The starting design is a 112-residue nanobody, modelled with no dependable resting place on its target, a DUF721 domain-containing protein from a Saprospiraceae bacterium. Nothing here was made or tested: all structures and binding effects are predictions.

Target: MKKNNEQKLNEILAEFKNQKQLKSNLIKKDIMQAWENIFGDFIKSYTLELRYIDNTVIVKLNSSSLKKELMMNRQKILDQLRQRLPELKIHDIEIR

Starting nanobody: EVQLVESGGGLVQAGGSLRLSCVASGIFYSVRYMAWYRQPPGNERDWVATITVIDGVWADSVKGRFTVSRDNAKNTLYLQMNSLEPEDTATYYCWDPPRIIWGQGTLVTVSS

Predicted starting complex, target first:
Amino acid sequence: MKKNNEQKLNEILAEFKNQKQLKSNLIKKDIMQAWENIFGDFIKSYTLELRYIDNTVIVKLNSSSLKKELMMNRQKILDQLRQRLPELKIHDIEIR
Amino acid sequence: EVQLVESGGGLVQAGGSLRLSCVASGIFYSVRYMAWYRQPPGNERDWVATITVIDGVWADSVKGRFTVSRDNAKNTLYLQMNSLEPEDTATYYCWDPPRIIWGQGTLVTVSS
């Protein structure tokens, strides 16, 4: 069995990578849930993508009119996300 | 600085109609994205309808009976409620999602 120390290390690294990927997906799901709770169900059809990178929530919208409205209230939105997800320590939100 | 004030609630018989109004105060306000929610006695707030720049979206429970509309000259959102049922009894709130502002609510009571 050529799966002694080298095989075990590869398996440990794969399991670690899987755990990080699962955690990242759960975080995105939690942020998406909070996003929908703040705005209501209608926001689903306007939200093209939601990402979380470097403690920054990045939301891409399919409407420039909605983007403008949300950008005017960016701090309130950030405060609401922080209140709902304090464990993430969200630093910023970008609305694209 | 923006305030939302609902009005038009009251007591109505089943099968009747009411029109609710939500007036927004504030400089440079325009009704572009707003929603109606309702809170039945002893229950959580439920979504009723949303108006967007393009058109309205309704919850299944009120489709065909309620109509949402706006008058931007008056900064007013309307909810026309027809064929009211006792289950429509609730406090009705308007909600400004982009600004994250709720109104105070107006009570609608539908008697059988």
């Amino acid at each position: 069995m050529k799966k002694n120390n080298e095989q075990k290390l590869n398996e440990i690294l794969a399991e670690f990578k899987n755990q990080k990927q699962l955690k990242s997906n759960l975080i995105k799901k939690d942020i998406m849930q909070a996003w929908e709770n703040i705005f209501g169900d209608f926001i689903k059809s306007y939200t093209l993508e939601l990402r979380y990178i470097d403690n920054t929530v990045i939301v891409k919208l399919n409407s420039s009119s909605l983007k403008k409205e949300l950008m005017m209230n960016r701090q309130k939105i950030l405060d609401q996300l922080r209140q709902r997800l304090p464990e993430l320590k969200i630093h910023d939100i970008e609305i694209r | 600085e923006v305030q939302l004030v609902e009005s038009g609630g009251g007591l109505v018989q089943a099968g009747g109609s009411l029109r609710l109004s939500c007036v927004a105060s504030g400089i440079f306000y325009s009704v572009r994205y707003m929603a109606w929610y309702r809170q039945p006695p002893g229950n959580e707030r439920d979504w009723v309808a949303t108006i967007t720049v393009i058109d309205g979206v309704w919850a299944d429970s009120v489709k065909g009976r309620f109509t949402v509309s706006r008058d931007n000259a008056k900064n007013t959102l309307y909810l026309q409620m027809n064929s009211l049922e006792p289950e429509d009894t609730a406090t009705y709130y308007c909600w400004d999602p982009p600004r994250i502002i709720w109104g105070q609510g107006t009570l609608v009571t539908v008697s059988s």

Residues are numbered sequentially along each chain, without an antibody numbering scheme. Each step mutates the baseline, the best nanobody so far.

## Step 1

Problem: How is predicted binding affected by T50→E + P97→L?

Solution: Positively, and both mutations enter the baseline. The binder now settles, with L97 in CDR3 against target F39 and F42, a natural setting for leucine. E50 in CDR2 also meets F42, but brings its negative charge near target D41. Neither mutation can be credited separately.

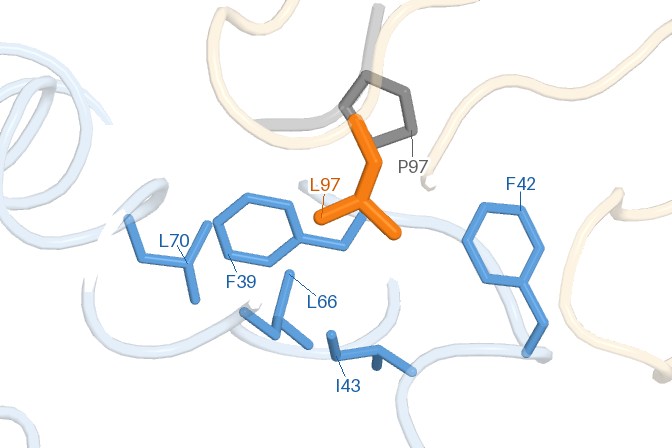
P97→L beside target F39, F42 and L70, with the old side chain gray, the new one orange and target residues blue. Each close-up shows one of several predicted models, with close polar atoms joined by dashes; the text goes by what most predictions agree on, which may be fewer bonds.

## Step 2

Problem: Characterise the predicted effect of V57→F + I100→W on binding.

Solution: Strongly unfavourable. In the baseline, V57 in CDR2 touches target F42, while I100 in CDR3 lies against target I38, F39, K76 and I77. With both enlarged, no reliable pose emerges, leaving no contacts to explain why.

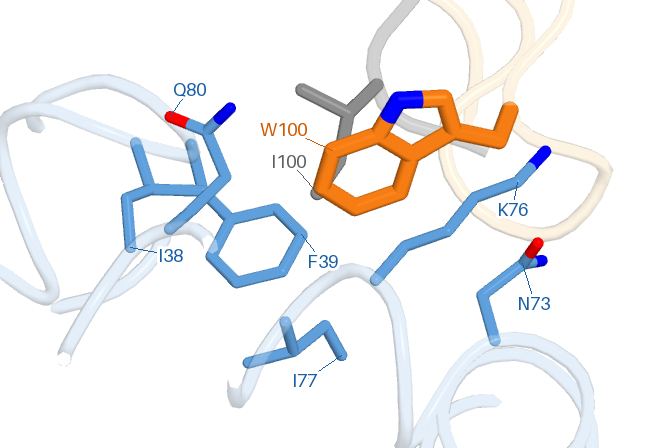
I100→W near target I38, F39, K76 and I77.

## Step 3

Problem: Would T52→H + P98→A be expected to change binding?

Solution: Yes, weakening it. T52 in CDR2 has no consistent target partner, but P98 in CDR3 rests on target E69 and hydrogen-bonds through its backbone to N73. The variant's placement is uncertain, perhaps because alanine loosens a loop that proline stiffens.

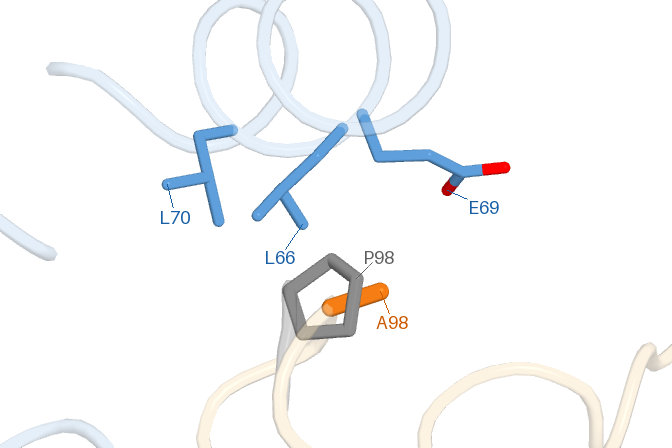
P98→A near target L66, E69 and L70.

## Step 4

Problem: Does E50→T + I100→W leave predicted binding unchanged?

Solution: No, it rises greatly, and this becomes the baseline. Restoring T50 keeps contact with target F42 and removes the like charge near D41. W100 retains isoleucine's partners and adds target N73, though the backbone hydrogen bond to K76 goes.

The pose shifts too. In the binder's framework, Y37 now hydrogen-bonds to the backbone of target I38 and F39, and W47 meets G40. Binder Y29, Y33 and D55 lose their links to target M72, S63 and Y46, respectively. Charge relief and a broader hydrophobic surface may both contribute.

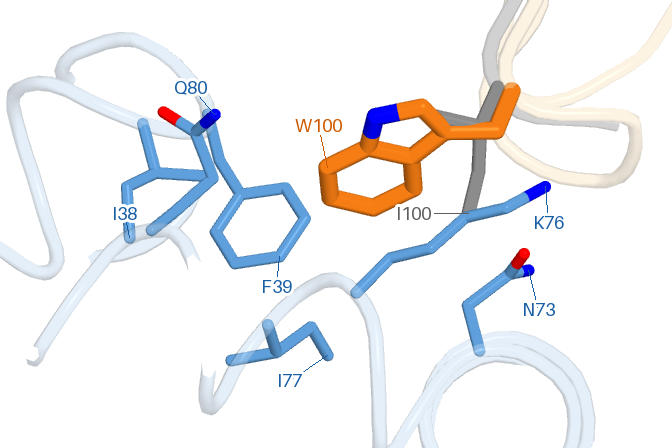
I100→W near target I38, F39, N73, K76 and I77, with the earlier binder overlaid on the variant's pose.

## Step 5

Problem: Does T50→S + L97→Y make the modelled association less stable?

Solution: Yes, much less, with no trustworthy pose. Baseline T50 touches target F42, and L97 nestles among F39, E69 and L70, its backbone hydrogen-bonded to N73. Serine lacks threonine's methyl group, while tyrosine adds bulk and a hydroxyl. Either could spoil the fit.

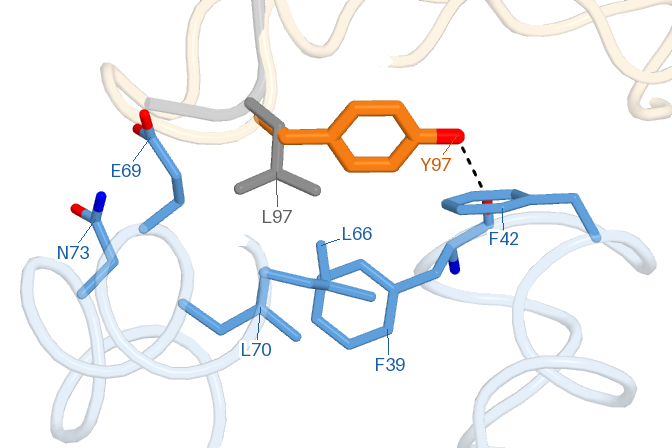
L97→Y among target F39, F42, E69, L70 and N73.

## Step 6

Problem: How is predicted binding affected by R32→N + W95→I?

Solution: Very negatively, and the binder's position becomes unclear. Neutral asparagine cannot reproduce the salt bridge from R32 in CDR1 to target E69. Isoleucine also offers less surface than W95 in CDR3, which leans on target F39. Which loss matters more is unresolved.

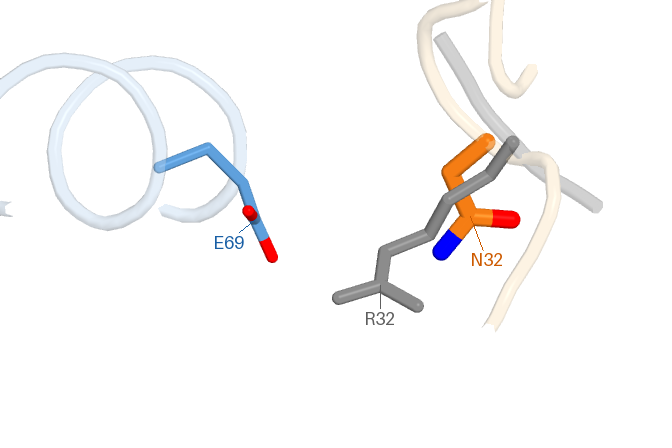
R32→N beside target E69.

## Step 7

Problem: Characterise the predicted effect of W100→Y on binding.

Solution: Strongly unfavourable. W100 spans target I38, F39, N73, K76 and I77, whereas the tyrosine variant finds no convincing pose. This lone mutation suggests that aromatic character is insufficient and the patch needs tryptophan's broad double ring.

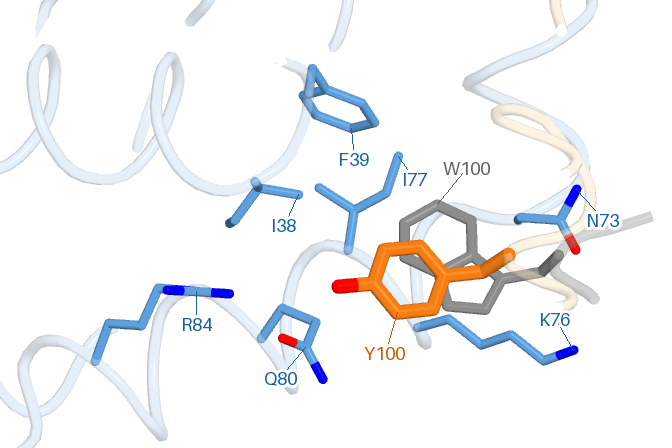
W100→Y near target I38, F39, N73, K76 and I77.

## Step 8

Problem: Would P98→Q + W100→Q be expected to change binding?

Solution: Yes, weakening it greatly. Flexible, polar glutamines replace both the rigid ring against target E69 and the large ring over I38, F39 and I77. They probably suit these surfaces poorly, although the pose is too uncertain to show how.

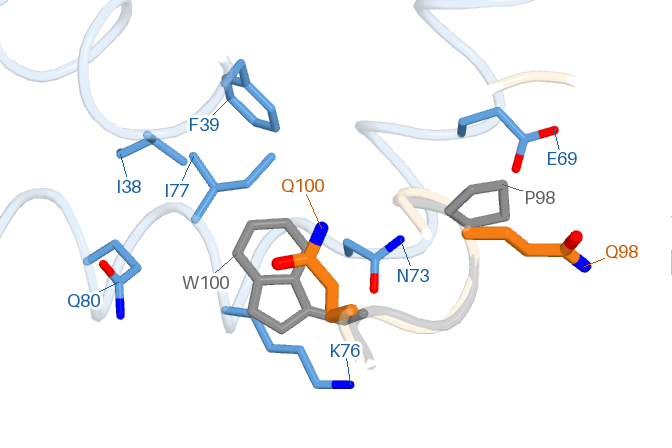
P98→Q + W100→Q overlaid on the baseline pose, near target I38, F39, E69, N73 and I77.

## Step 9

Problem: Does Y33→S + L97→H leave predicted binding unchanged?

Solution: No, it falls sharply, and no clear pose remains. Y33 in CDR1 lies along target S65, L66 and E69 and hydrogen-bonds to S65. Serine has far less reach, while histidine brings polarity to leucine's place beside target F39 and L70. Either might be responsible.

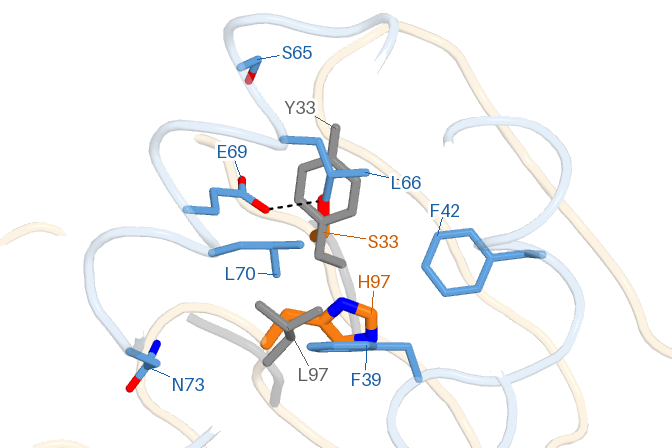
Y33→S + L97→H near target F39, S65, L66, E69 and L70.

## Step 10

Problem: Does L97→F make the modelled association less stable?

Solution: Yes. F97 keeps target F39 and L70 and reaches F42, but loses E69 and the backbone hydrogen bond to N73. New contacts elsewhere, including binder T52 with target Y46 and binder W100 with target Q80, fail to compensate. Leucine's smaller, branched shape seems to seat the loop better.

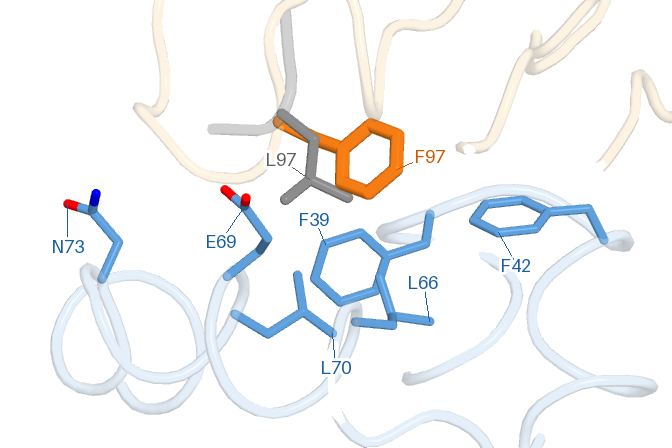
L97→F among target F39, F42, E69, L70 and N73.

## Step 11

Problem: How is predicted binding affected by P98→H + W100→F?

Solution: Very negatively. H98 keeps proline's contacts, adds a hydrogen bond to target E69 and touches M72, while binder R99 gains a backbone hydrogen bond to target K76. However, F100 reaches target Q80 and gives up I38 and F39. Losing that hydrophobic coverage plausibly outweighs the gains, though removing proline may also cost something.

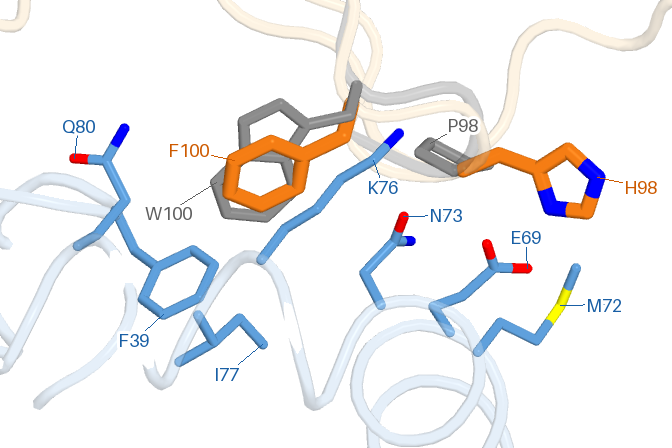
P98→H + W100→F near target F39, E69, M72, N73, I77 and Q80.

## Step 12

Problem: Characterise the predicted effect of V57→F on binding.

Solution: Favourable, so F57 joins the baseline. Valine reaches only target F42, whereas phenylalanine extends to S45 and Y46, a surface whose aromatic rings suit another ring. Binder T52 also gains a hydrogen bond to Y46.

This design differs from the step 2 variant only in having T50 instead of E50. That points to glutamate as the obstacle there, probably through repulsion from target D41.

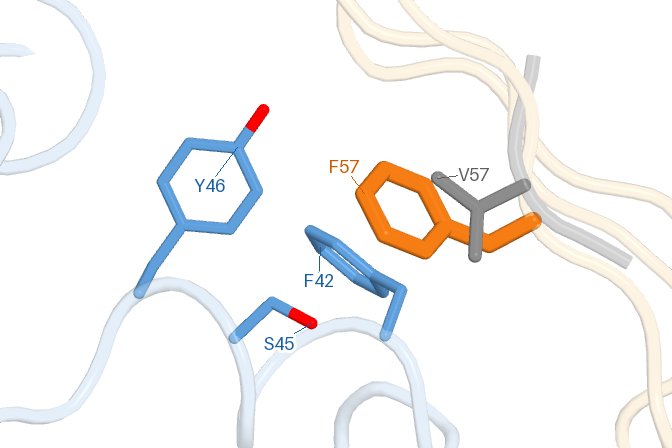
V57→F beside target F42, S45 and Y46.

## Step 13

Problem: Would T52→H + P98→A be expected to change binding from this baseline?

Solution: Yes, weakening it. T52 now lies against target F42 and Y46 and hydrogen-bonds to the latter, but H52 merely grazes S65. A98 keeps proline's partners. Binder Y33 rearranges its contacts, the R32 salt bridge to target E69 breaks, and F57 leaves target S45. Histidine may fit poorly, but its share of the decline is uncertain.

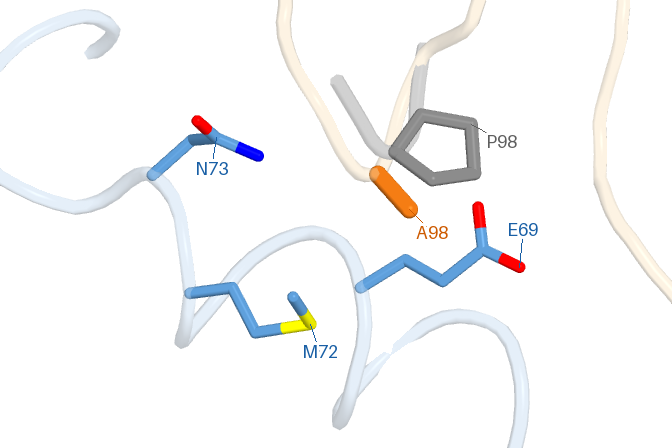
P98→A near target E69, M72 and N73.

## Step 14

Problem: Does P98→A alone leave predicted binding unchanged?

Solution: No, it goes down. A98 keeps the backbone hydrogen bond to target N73 but no longer rests on E69. Since step 13 retains that contact and also declines, proline's value may include shaping the loop.

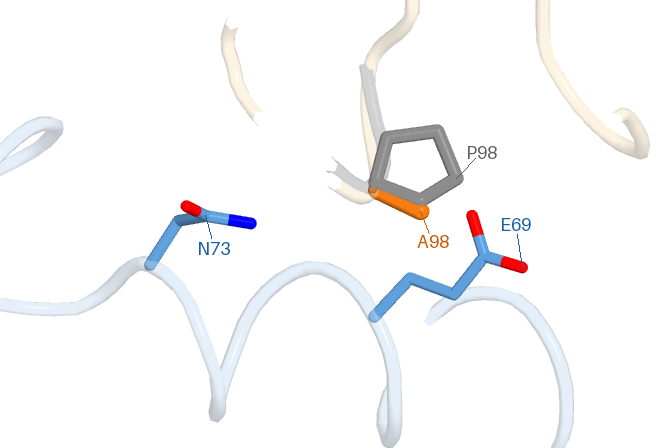
P98→A beside target E69 and N73.

## Step 15

Problem: Does D55→N + P98→A make the modelled association less stable?

Solution: Yes. Position 55 in CDR2 only brushes target Y46, whether charged or neutral. A98 again loses target E69, and binder W47 loses target F42. P98→A is unfavourable by itself, so N55 offers no evident rescue.

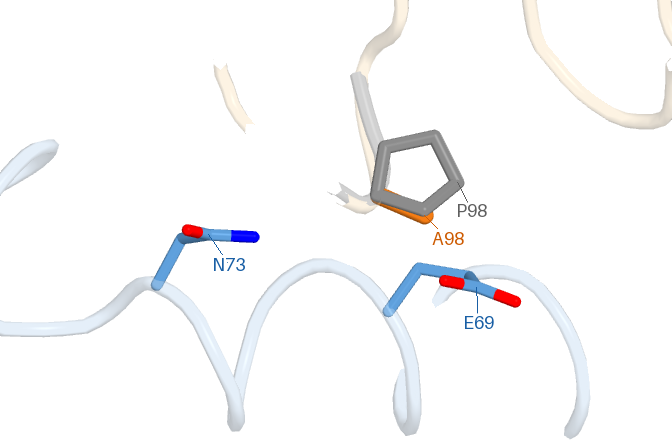
P98→A with target E69 and N73.

## Step 16

Problem: How is predicted binding affected by Y29→I + Y33→T?

Solution: It isn't, really, and the baseline stays. Position 29 in CDR1 has no steady target partner before or after. T33 trades tyrosine's contacts with target S65 and L66 for hydrogen bonds to E69. Binder P98 gains target M72, while R32 loses its salt bridge and W100 loses target I38. These exchanges appear to balance.

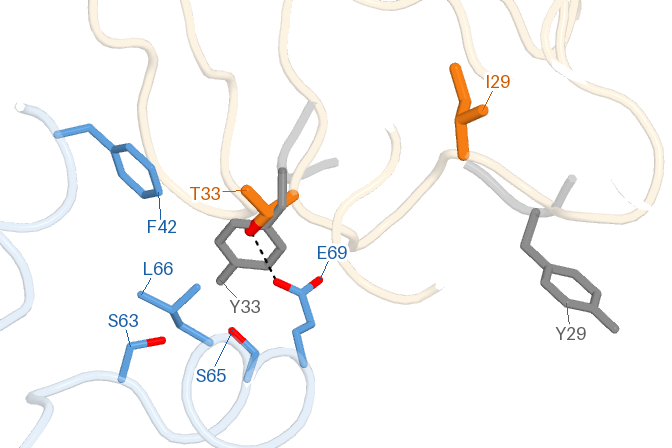
Y29→I + Y33→T near target S65, L66 and E69.

## The resulting design

The best design comes from step 12 and carries V57→F + P97→L + I100→W. It is predicted to bind far better than the start, with moderate confidence in its interface.

Final nanobody: EVQLVESGGGLVQAGGSLRLSCVASGIFYSVRYMAWYRQPPGNERDWVATITVIDGFWADSVKGRFTVSRDNAKNTLYLQMNSLEPEDTATYYCWDLPRWIWGQGTLVTVSS

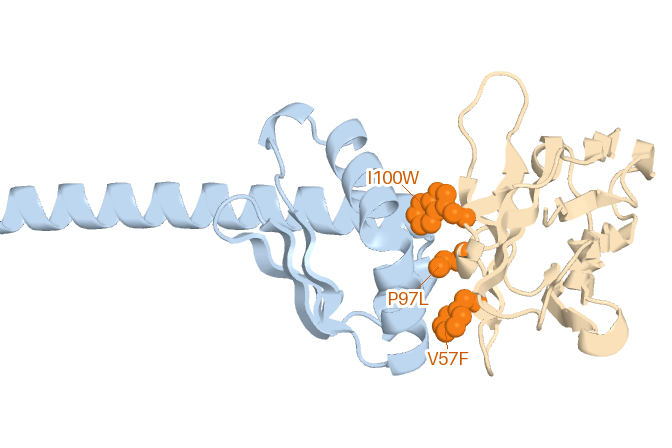
The whole final complex, with the target pale blue, the binder pale orange and side chains that differ from the start as orange spheres.

## What this target wants

The predictions favor hydrophobic coverage of a mostly helical surface, with closely matched shapes. In CDR3, they favor tryptophan at 100 over target I38, F39 and I77, leucine at 97 against F39 and L70, and proline at 98 beside E69. The backbones of 97 and 98 hydrogen-bond to target N73.

In CDR2, they favor phenylalanine at 57 against target F42, S45 and Y46, supported by small, uncharged threonines at 50 and 52. Binder W95, Y37 and W47 complete the contact with target I38 through F42, though none is changed alone. CDR1 appears more adaptable, since one variant replaces Y33 and loses the R32 salt bridge at little predicted cost.

The changes to avoid, on these predictions, are a negative charge at 50 near target D41, a smaller ring or polar side chain at 100, an aromatic ring at 97, and loss of proline at 98.